Q: The target is Doc-like protein, with the sequence: MITLEYICKINKKMIERYGGAGIGIRNKNLAISIIDGINQEVFGRVMYPTVEEKISHIVVGIIQGHIFIDANKRTGLATLLILCDKYNIDVNYDKENLAIEIALNKINESDLSNMLKKWNKK

The starting antibody Fv is: VH: QVQLVQSGAEVKKPGASVKVSCKASGYSFKNHFLNWVRQAPGQGLEWMGWILPDLGIANYAQKVQGRVTMTADTSTSTAYMDLRSLRSDDTAVYYCARDQEVDDRFLMDVWGQGTTVTVSS VL: DIVMTQTPLSLSVTPGQPASISCKSSQSLLNIFGNNVLYWYLQKPGQPPQLLIYKASERFSGVPDRFSGSGSGTDFTLKISRVEAEDVGIYYCMQDLQYPDTFGQGTKVEIK

Predicted structure:
Amino acid sequence: MITLEYICKINKKMIERYGGAGIGIRNKNLAISIIDGINQEVFGRVMYPTVEEKISHIVVGIIQGHIFIDANKRTGLATLLILCDKYNIDVNYDKENLAIEIALNKINESDLSNMLKKWNKK
Amino acid sequence: QVQLVQSGAEVKKPGASVKVSCKASGYSFKNHFLNWVRQAPGQGLEWMGWILPDLGIANYAQKVQGRVTMTADTSTSTAYMDLRSLRSDDTAVYYCARDQEVDDRFLMDVWGQGTTVTVSS
Amino acid sequence: DIVMTQTPLSLSVTPGQPASISCKSSQSLLNIFGNNVLYWYLQKPGQPPQLLIYKASERFSGVPDRFSGSGSGTDFTLKISRVEAEDVGIYYCMQDLQYPDTFGQGTKVEIK
Repeated sequence: MITLEYICKINKKMIERYGGAGIGIRNKNLAISIIDGINQEVFGRVMYPTVEEKISHIVVGIIQGHIFIDANKRTGLATLLILCDKYNIDVNYDKENLAIEIALNKINESDLSNMLKKWNKK
Repeated sequence: QVQLVQSGAEVKKPGASVKVSCKASGYSFKNHFLNWVRQAPGQGLEWMGWILPDLGIANYAQKVQGRVTMTADTSTSTAYMDLRSLRSDDTAVYYCARDQEVDDRFLMDVWGQGTTVTVSS
Repeated sequence: DIVMTQTPLSLSVTPGQPASISCKSSQSLLNIFGNNVLYWYLQKPGQPPQLLIYKASERFSGVPDRFSGSGSGTDFTLKISRVEAEDVGIYYCMQDLQYPDTFGQGTKVEIK
């Protein structure tokens, strides 16, 4: 689906200030756990069986986990749009407000997954 | 076949503006980063900035900050680089280049043919 | 900014002979994932640049196996085992570890 290295490149691009306060990962272990977690099984059951659930876990993990030093909301939003485009999901929402509402936990991981399933063209 | 086709050569006077277009085909334009890179005569390559078309978010190299605007029209799959307050040292060939993910990295794998901009008094 | 220094700036090569180009970076290009964030581009006469090598040593799709990249950290080398007429042009190394992306000065390769 996507690697942490690729998300780090997205983050580098999303930094608002050239040479700002910090570029890169704030919490490497959490970041690795989020990405590896999309294939997690508990008691033989896949925790994130659909593309929508995998995307939601990654995006909410980036934004709420604060895995980067800077630009976590913008990185999460860009990652969402890139992945949704790859999987033919048409994000039908105010994109700036979506990232903010995820950051505030007004849209949690389950909420986002259900929204993506509704927007999936297939 | 992935292709980037740029607008034709421009001749400008100092203080004027130039807008270079880059039309994409053969891939999902809106969610690939698109770079602009320039090359002054007899010089090497200089990165200018990028845009993510779907979000309209761009970032610019410090040297051109404040004089450049990068935009994109996703309905026509066309990116634009608008450089204002032109100086003689802005004379260069301007390239657009898409980022493509290969082996978990962004690569500038496809480049436009280049647009020559000449700034002379 | 990471400064990329290429040597030599110009090469004149007899067809069928090897060529070697050095690129030095002002700081290590090794990222936290163990990958060197170094690229090699070729700009043929009158053409835009084209990608040859990424991750210091990985050939891009369609690049002939006579091209090979090596090195790690700050010292990198592009080798052409047997130079052909179509290999004429200017070779650039580039880093994308830190913002801004920066290129070497270029190495012009010509046929004798």

A: All structures and changes in binding here are computed predictions, not laboratory measurements.

Q: Numbering each chain sequentially, with H: for heavy, L: for light and no prefix for the target, what do H:D104S, L:I32V, L:D96G and L:D101G do together?

A: They are predicted to be very harmful. In the parent sequence, H:D104 rests on T3, L:I32 meets I25 and K28, L:D96 forms salt bridges with K9 and K12, and L:D101 pairs with K12. Removing two CDR-L3 acids that face lysines is a plausible cause, but this design cannot be placed reliably, so its contacts are unknown.

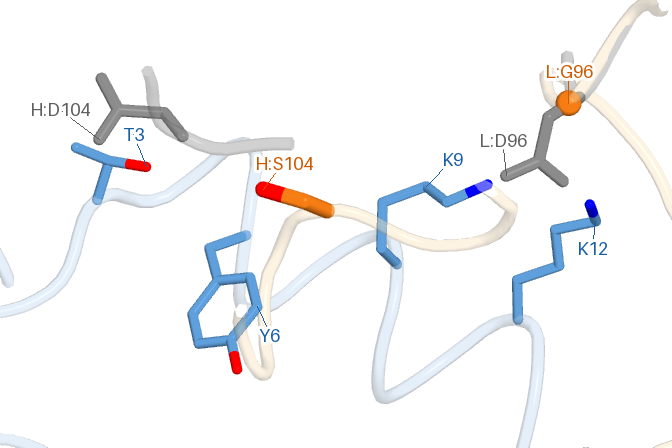
H:D104S and L:D96G are overlaid on the parent pose near T3, Y6, K9 and K12, with old side chains gray, new ones orange and target residues blue. Dashes in these pictures mark polar contacts in a single prediction; the discussion ignores those that don't recur across predictions.

Q: What about H:F33I, H:F106L, L:F33Y and L:Y99L?

A: This set is also predicted to be very harmful. Originally, H:F33 lies against K13 and M14, H:F106 against Y6, K9, I10 and K13, L:F33 against L4, E5 and C8, and L:Y99 against K12 and Y18. These rings may fit the helix better than their replacements, though there is no dependable new pose to check.

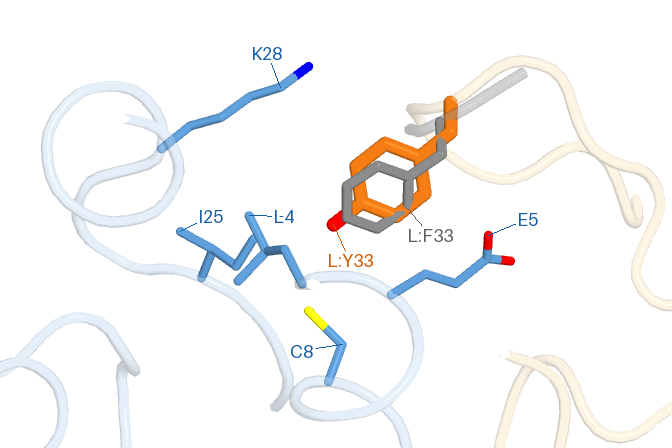
L:F33Y is overlaid on the parent pose beside L4, E5 and C8.

Q: How does H:E101Q fare?

A: It is predicted to be helpful, and joins the parent sequence. This CDR-H3 residue still sits against Y6 and now hydrogen-bonds to it. The gain may come from that bond, or from a neutral amide being easier to shield from water than an acid.

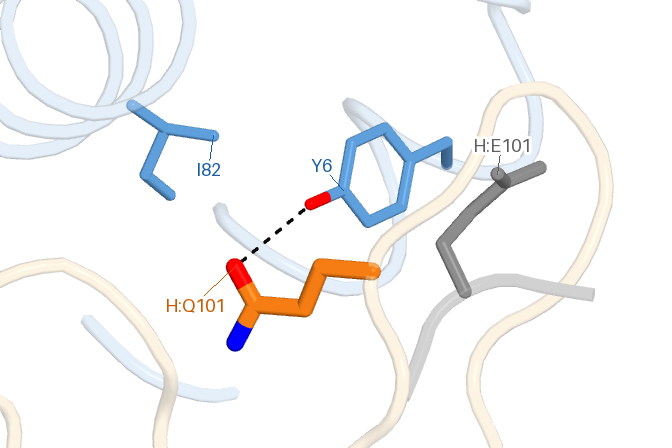
H:E101Q is shown with Y6 and I82.

Q: And L:V37D, in CDR-L1?

A: The prediction is helpful, so this edit is carried forward too. Valine has no lasting contact with the target, whereas aspartate forms a salt bridge with K9. That pairing apparently outweighs the nearby negative charge of E5, along with losing the H:Q101 hydrogen bond to Y6 and the L:D96 bridge to K12.

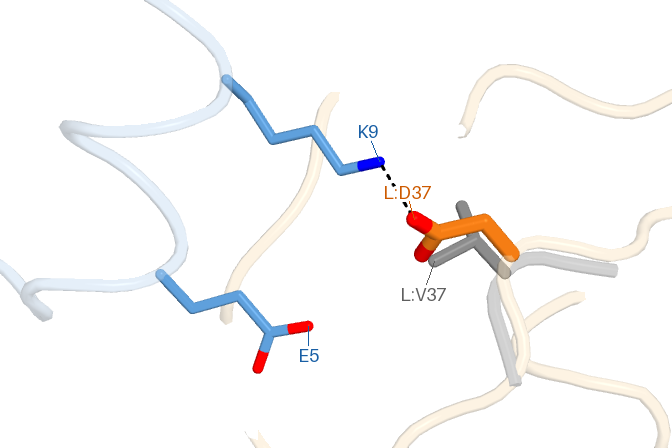
L:V37D appears with E5 and K9.

Q: What happens with H:F33S, H:D104E, H:F106D and L:F33Y?

A: Together they are predicted to be very harmful. H:S33 hydrogen-bonds to K13, H:E104 to the T3 backbone and H:D106 to Y6, with H:D106 also bridging to K13. L:Y33 keeps its old neighbours. However, the two heavy-chain rings are gone, along with their packing on M14 and I10, and the new polar contacts seem a poor substitute.

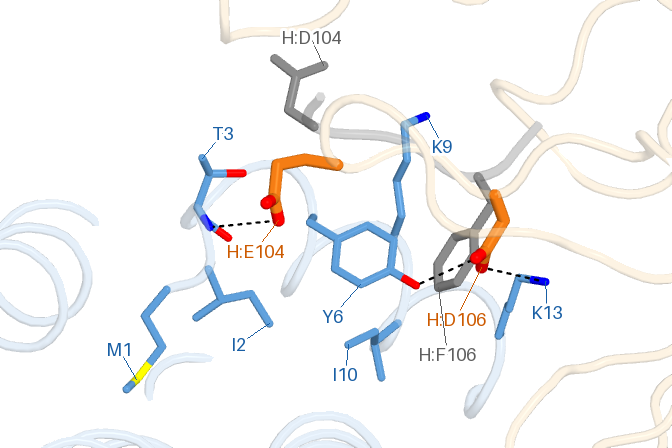
H:D104E and H:F106D are shown among T3, Y6, K9, I10 and K13.

Q: What of H:N31I, H:Q101E, H:R105G and L:Q98E?

A: The combination is predicted to be harmless, but with no gain it is not kept. H:I31 touches L81 and D85 as asparagine does, H:E101 stays on Y6, and L:E98 remains peripheral. H:R105G removes both a salt bridge to E5 and a like charge beside K9, effects that may cancel. Restoring H:E101 has no visible cost, perhaps because glutamine's hydrogen bond is already gone.

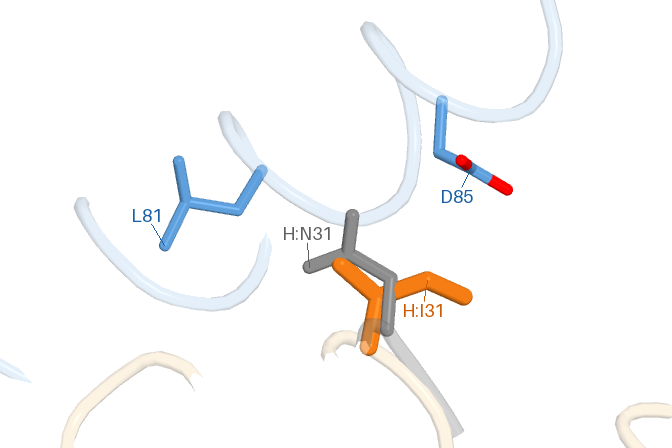
H:N31I is drawn beside L81 and D85.

Q: What does H:W50Y do in CDR-H2?

A: Predicted binding is essentially unchanged, and tryptophan stays. Either ring leans on K13 and hydrogen-bonds to its backbone, so tyrosine appears able to do the same job.

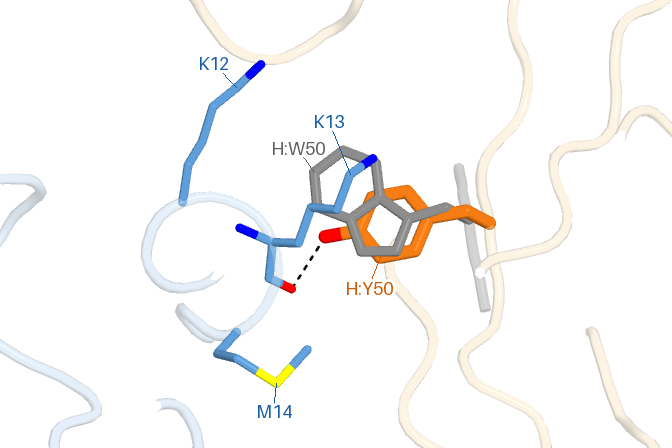
H:W50Y is shown with K12, K13 and M14.

Q: And H:D104S alone?

A: It comes out as harmless, and is not adopted. Aspartate touches T3 and the like-charged E5, while serine hydrogen-bonds to T3 and still touches E5. This points to the light-chain edits as the trouble in the first design, although the parent sequence has since changed.

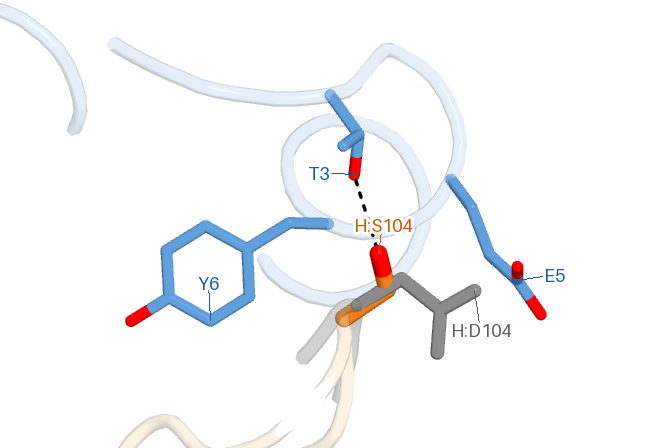
H:D104S appears beside T3, E5 and Y6.

Q: How about H:D104G, H:F106L, L:F33Y and L:Q98E?

A: That design is predicted to be harmful. H:L106 keeps Y6 and K13 but loses K9 and I10, and L:Y33 loses C8. H:G104 and L:E98 only graze the target, and H:N59 gives up a hydrogen bond to the K13 backbone. Reduced packing at the two phenylalanine sites is the likeliest cause, though their shares cannot be separated.

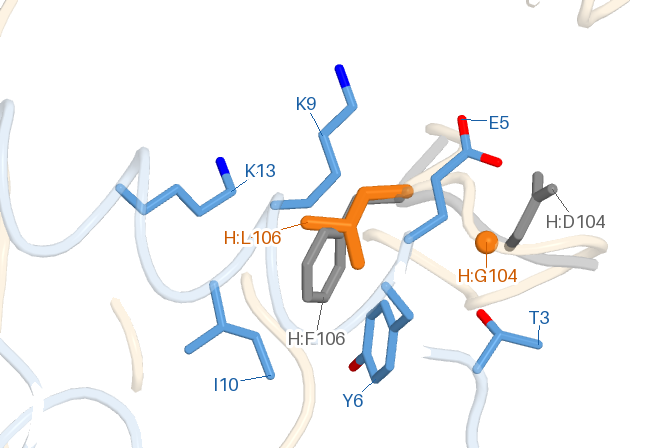
H:F106L and H:D104G are drawn with T3, E5, Y6, K9, I10 and K13.

Q: What is the effect of H:I57Y?

A: It is predicted to be neutral, so isoleucine remains. Tyrosine preserves this CDR-H2 position's contacts with M14 and R74 and adds a hydrogen bond to E96. Such a bond may gain little when it merely replaces bonds to water.

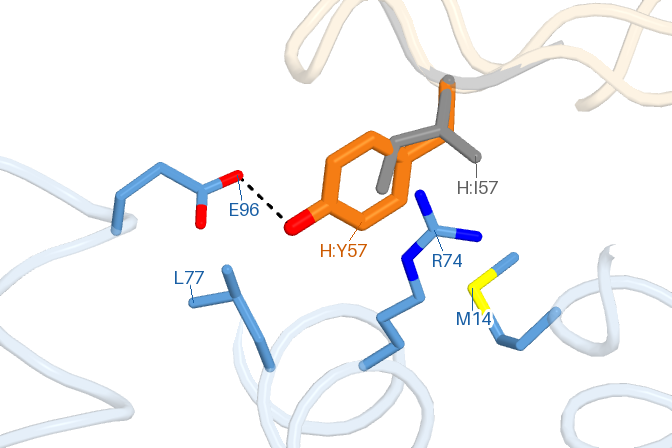
H:I57Y is shown among M14, R74, L77 and E96.

Q: What follows from H:S28N, H:K30N, H:D54F and L:D101Y?

A: The predicted effect is harmful. H:N28 loses serine's hydrogen bond to D85, and H:N30 loses a faint contact with D90. H:F54 lies against L81 and K95 but cannot form the K95 salt bridge. L:Y101 trades the K12 bridge for a hydrogen bond to K13, while L:D96 lets go of K9. The lost charge pairs probably matter, but no single edit can be blamed.

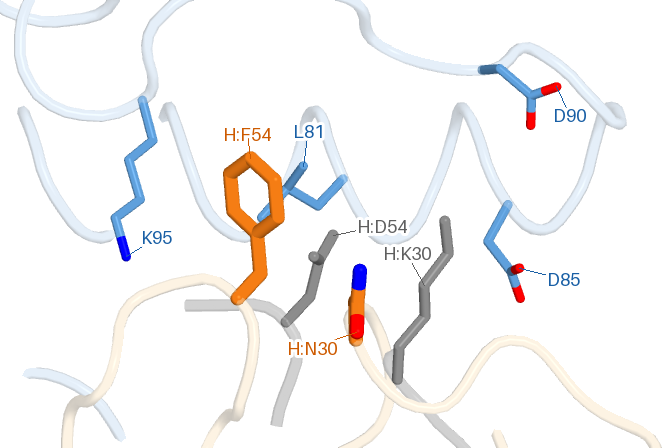
H:D54F and H:K30N appear with L81, D85, D90 and K95.

Q: And H:D104G by itself?

A: This is predicted to be harmless, leaving the parent sequence as it is. Glycine only brushes T3 and E5, where aspartate rests against both. With serine also tolerated, the side chain here seems dispensable.

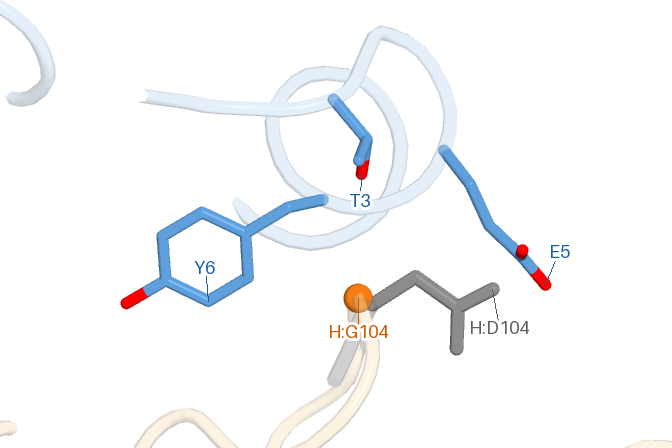
H:D104G is drawn near T3, E5 and Y6.

Q: How does H:F33L fare, in CDR-H1?

A: Even alone, it is predicted to be very harmful. Leucine keeps K13 but loses M14, while elsewhere H:N31 leaves L81 and H:F106 picks up I82. Being hydrophobic is apparently not enough, and the ring's reach and flat shape seem necessary. That also fits the designs carrying isoleucine or serine here.

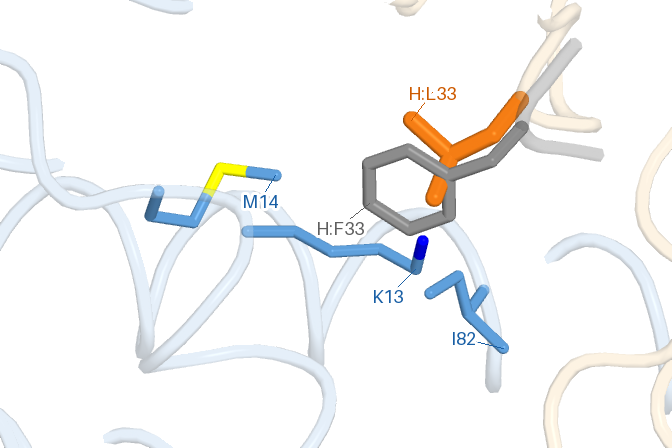
H:F33L is shown with K13, M14 and I82.

Q: What about H:Q101F, H:D104G, H:R105G and L:L97Y?

A: These are predicted to be helpful, and all four are kept. Where glutamine meets only Y6, H:F101 packs against Y6, I82 and K86, spanning two helices. The glycines and L:Y97 hardly reach the target. Elsewhere, H:N31 gains I82, H:W50 gains R17, H:I57 exchanges R74 for Y18, and H:N59 loses its hydrogen bonds to the target backbone. The new phenylalanine is an appealing explanation, but no design isolates it.

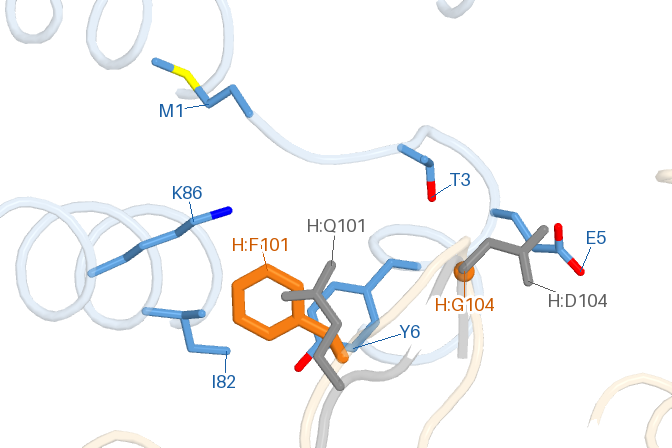
H:D104G and H:Q101F appear among T3, E5, Y6, I82 and K86.

Q: Which design ranks highest overall?

A: The one carrying H:E101F, H:D104G, H:R105G, L:V37D and L:L97Y, which is predicted to bind far better than the start: VH: QVQLVQSGAEVKKPGASVKVSCKASGYSFKNHFLNWVRQAPGQGLEWMGWILPDLGIANYAQKVQGRVTMTADTSTSTAYMDLRSLRSDDTAVYYCARDQFVDGGFLMDVWGQGTTVTVSS VL: DIVMTQTPLSLSVTPGQPASISCKSSQSLLNIFGNNDLYWYLQKPGQPPQLLIYKASERFSGVPDRFSGSGSGTDFTLKISRVEAEDVGIYYCMQDYQYPDTFGQGTKVEIK

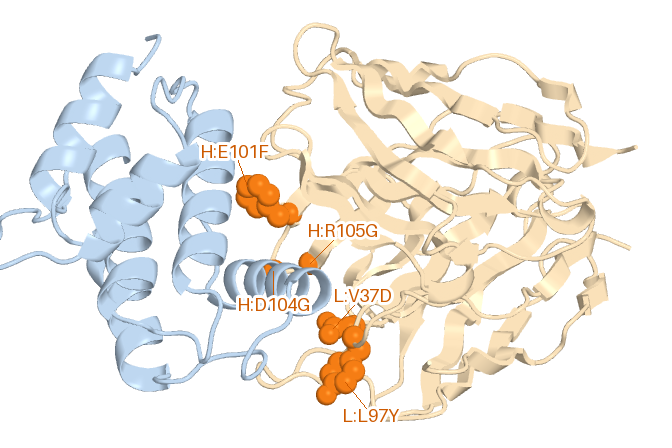
The whole complex shows the target in pale blue and the binder in pale orange, with side chains that differ from the start as orange spheres.

Q: So what does this target want from a binder?

A: The predictions favor aromatic rings along the target's first helix. The clearest case is H:F33 on K13 and M14. H:F106 on Y6, K9 and K13, L:F33 on L4, E5 and C8, and H:F101 between Y6, I82 and K86 are also favored, though only through grouped edits.

They also favor acids facing the target's lysines, most directly L:D37 at K9, with less direct support for L:D96 at K9 and H:D54 at K95. Small polar side chains complete the modelled interface, with H:S28 bonding to D85, and L:N31 and L:N35 to E5.

There is predicted freedom for tyrosine at H:50 or H:57, and for glycine at H:104 and, alongside other edits, H:105. What the predictions discourage is shrinking the central phenylalanines, exchanging their packing for polar contacts, or removing several lysine-facing acids at once.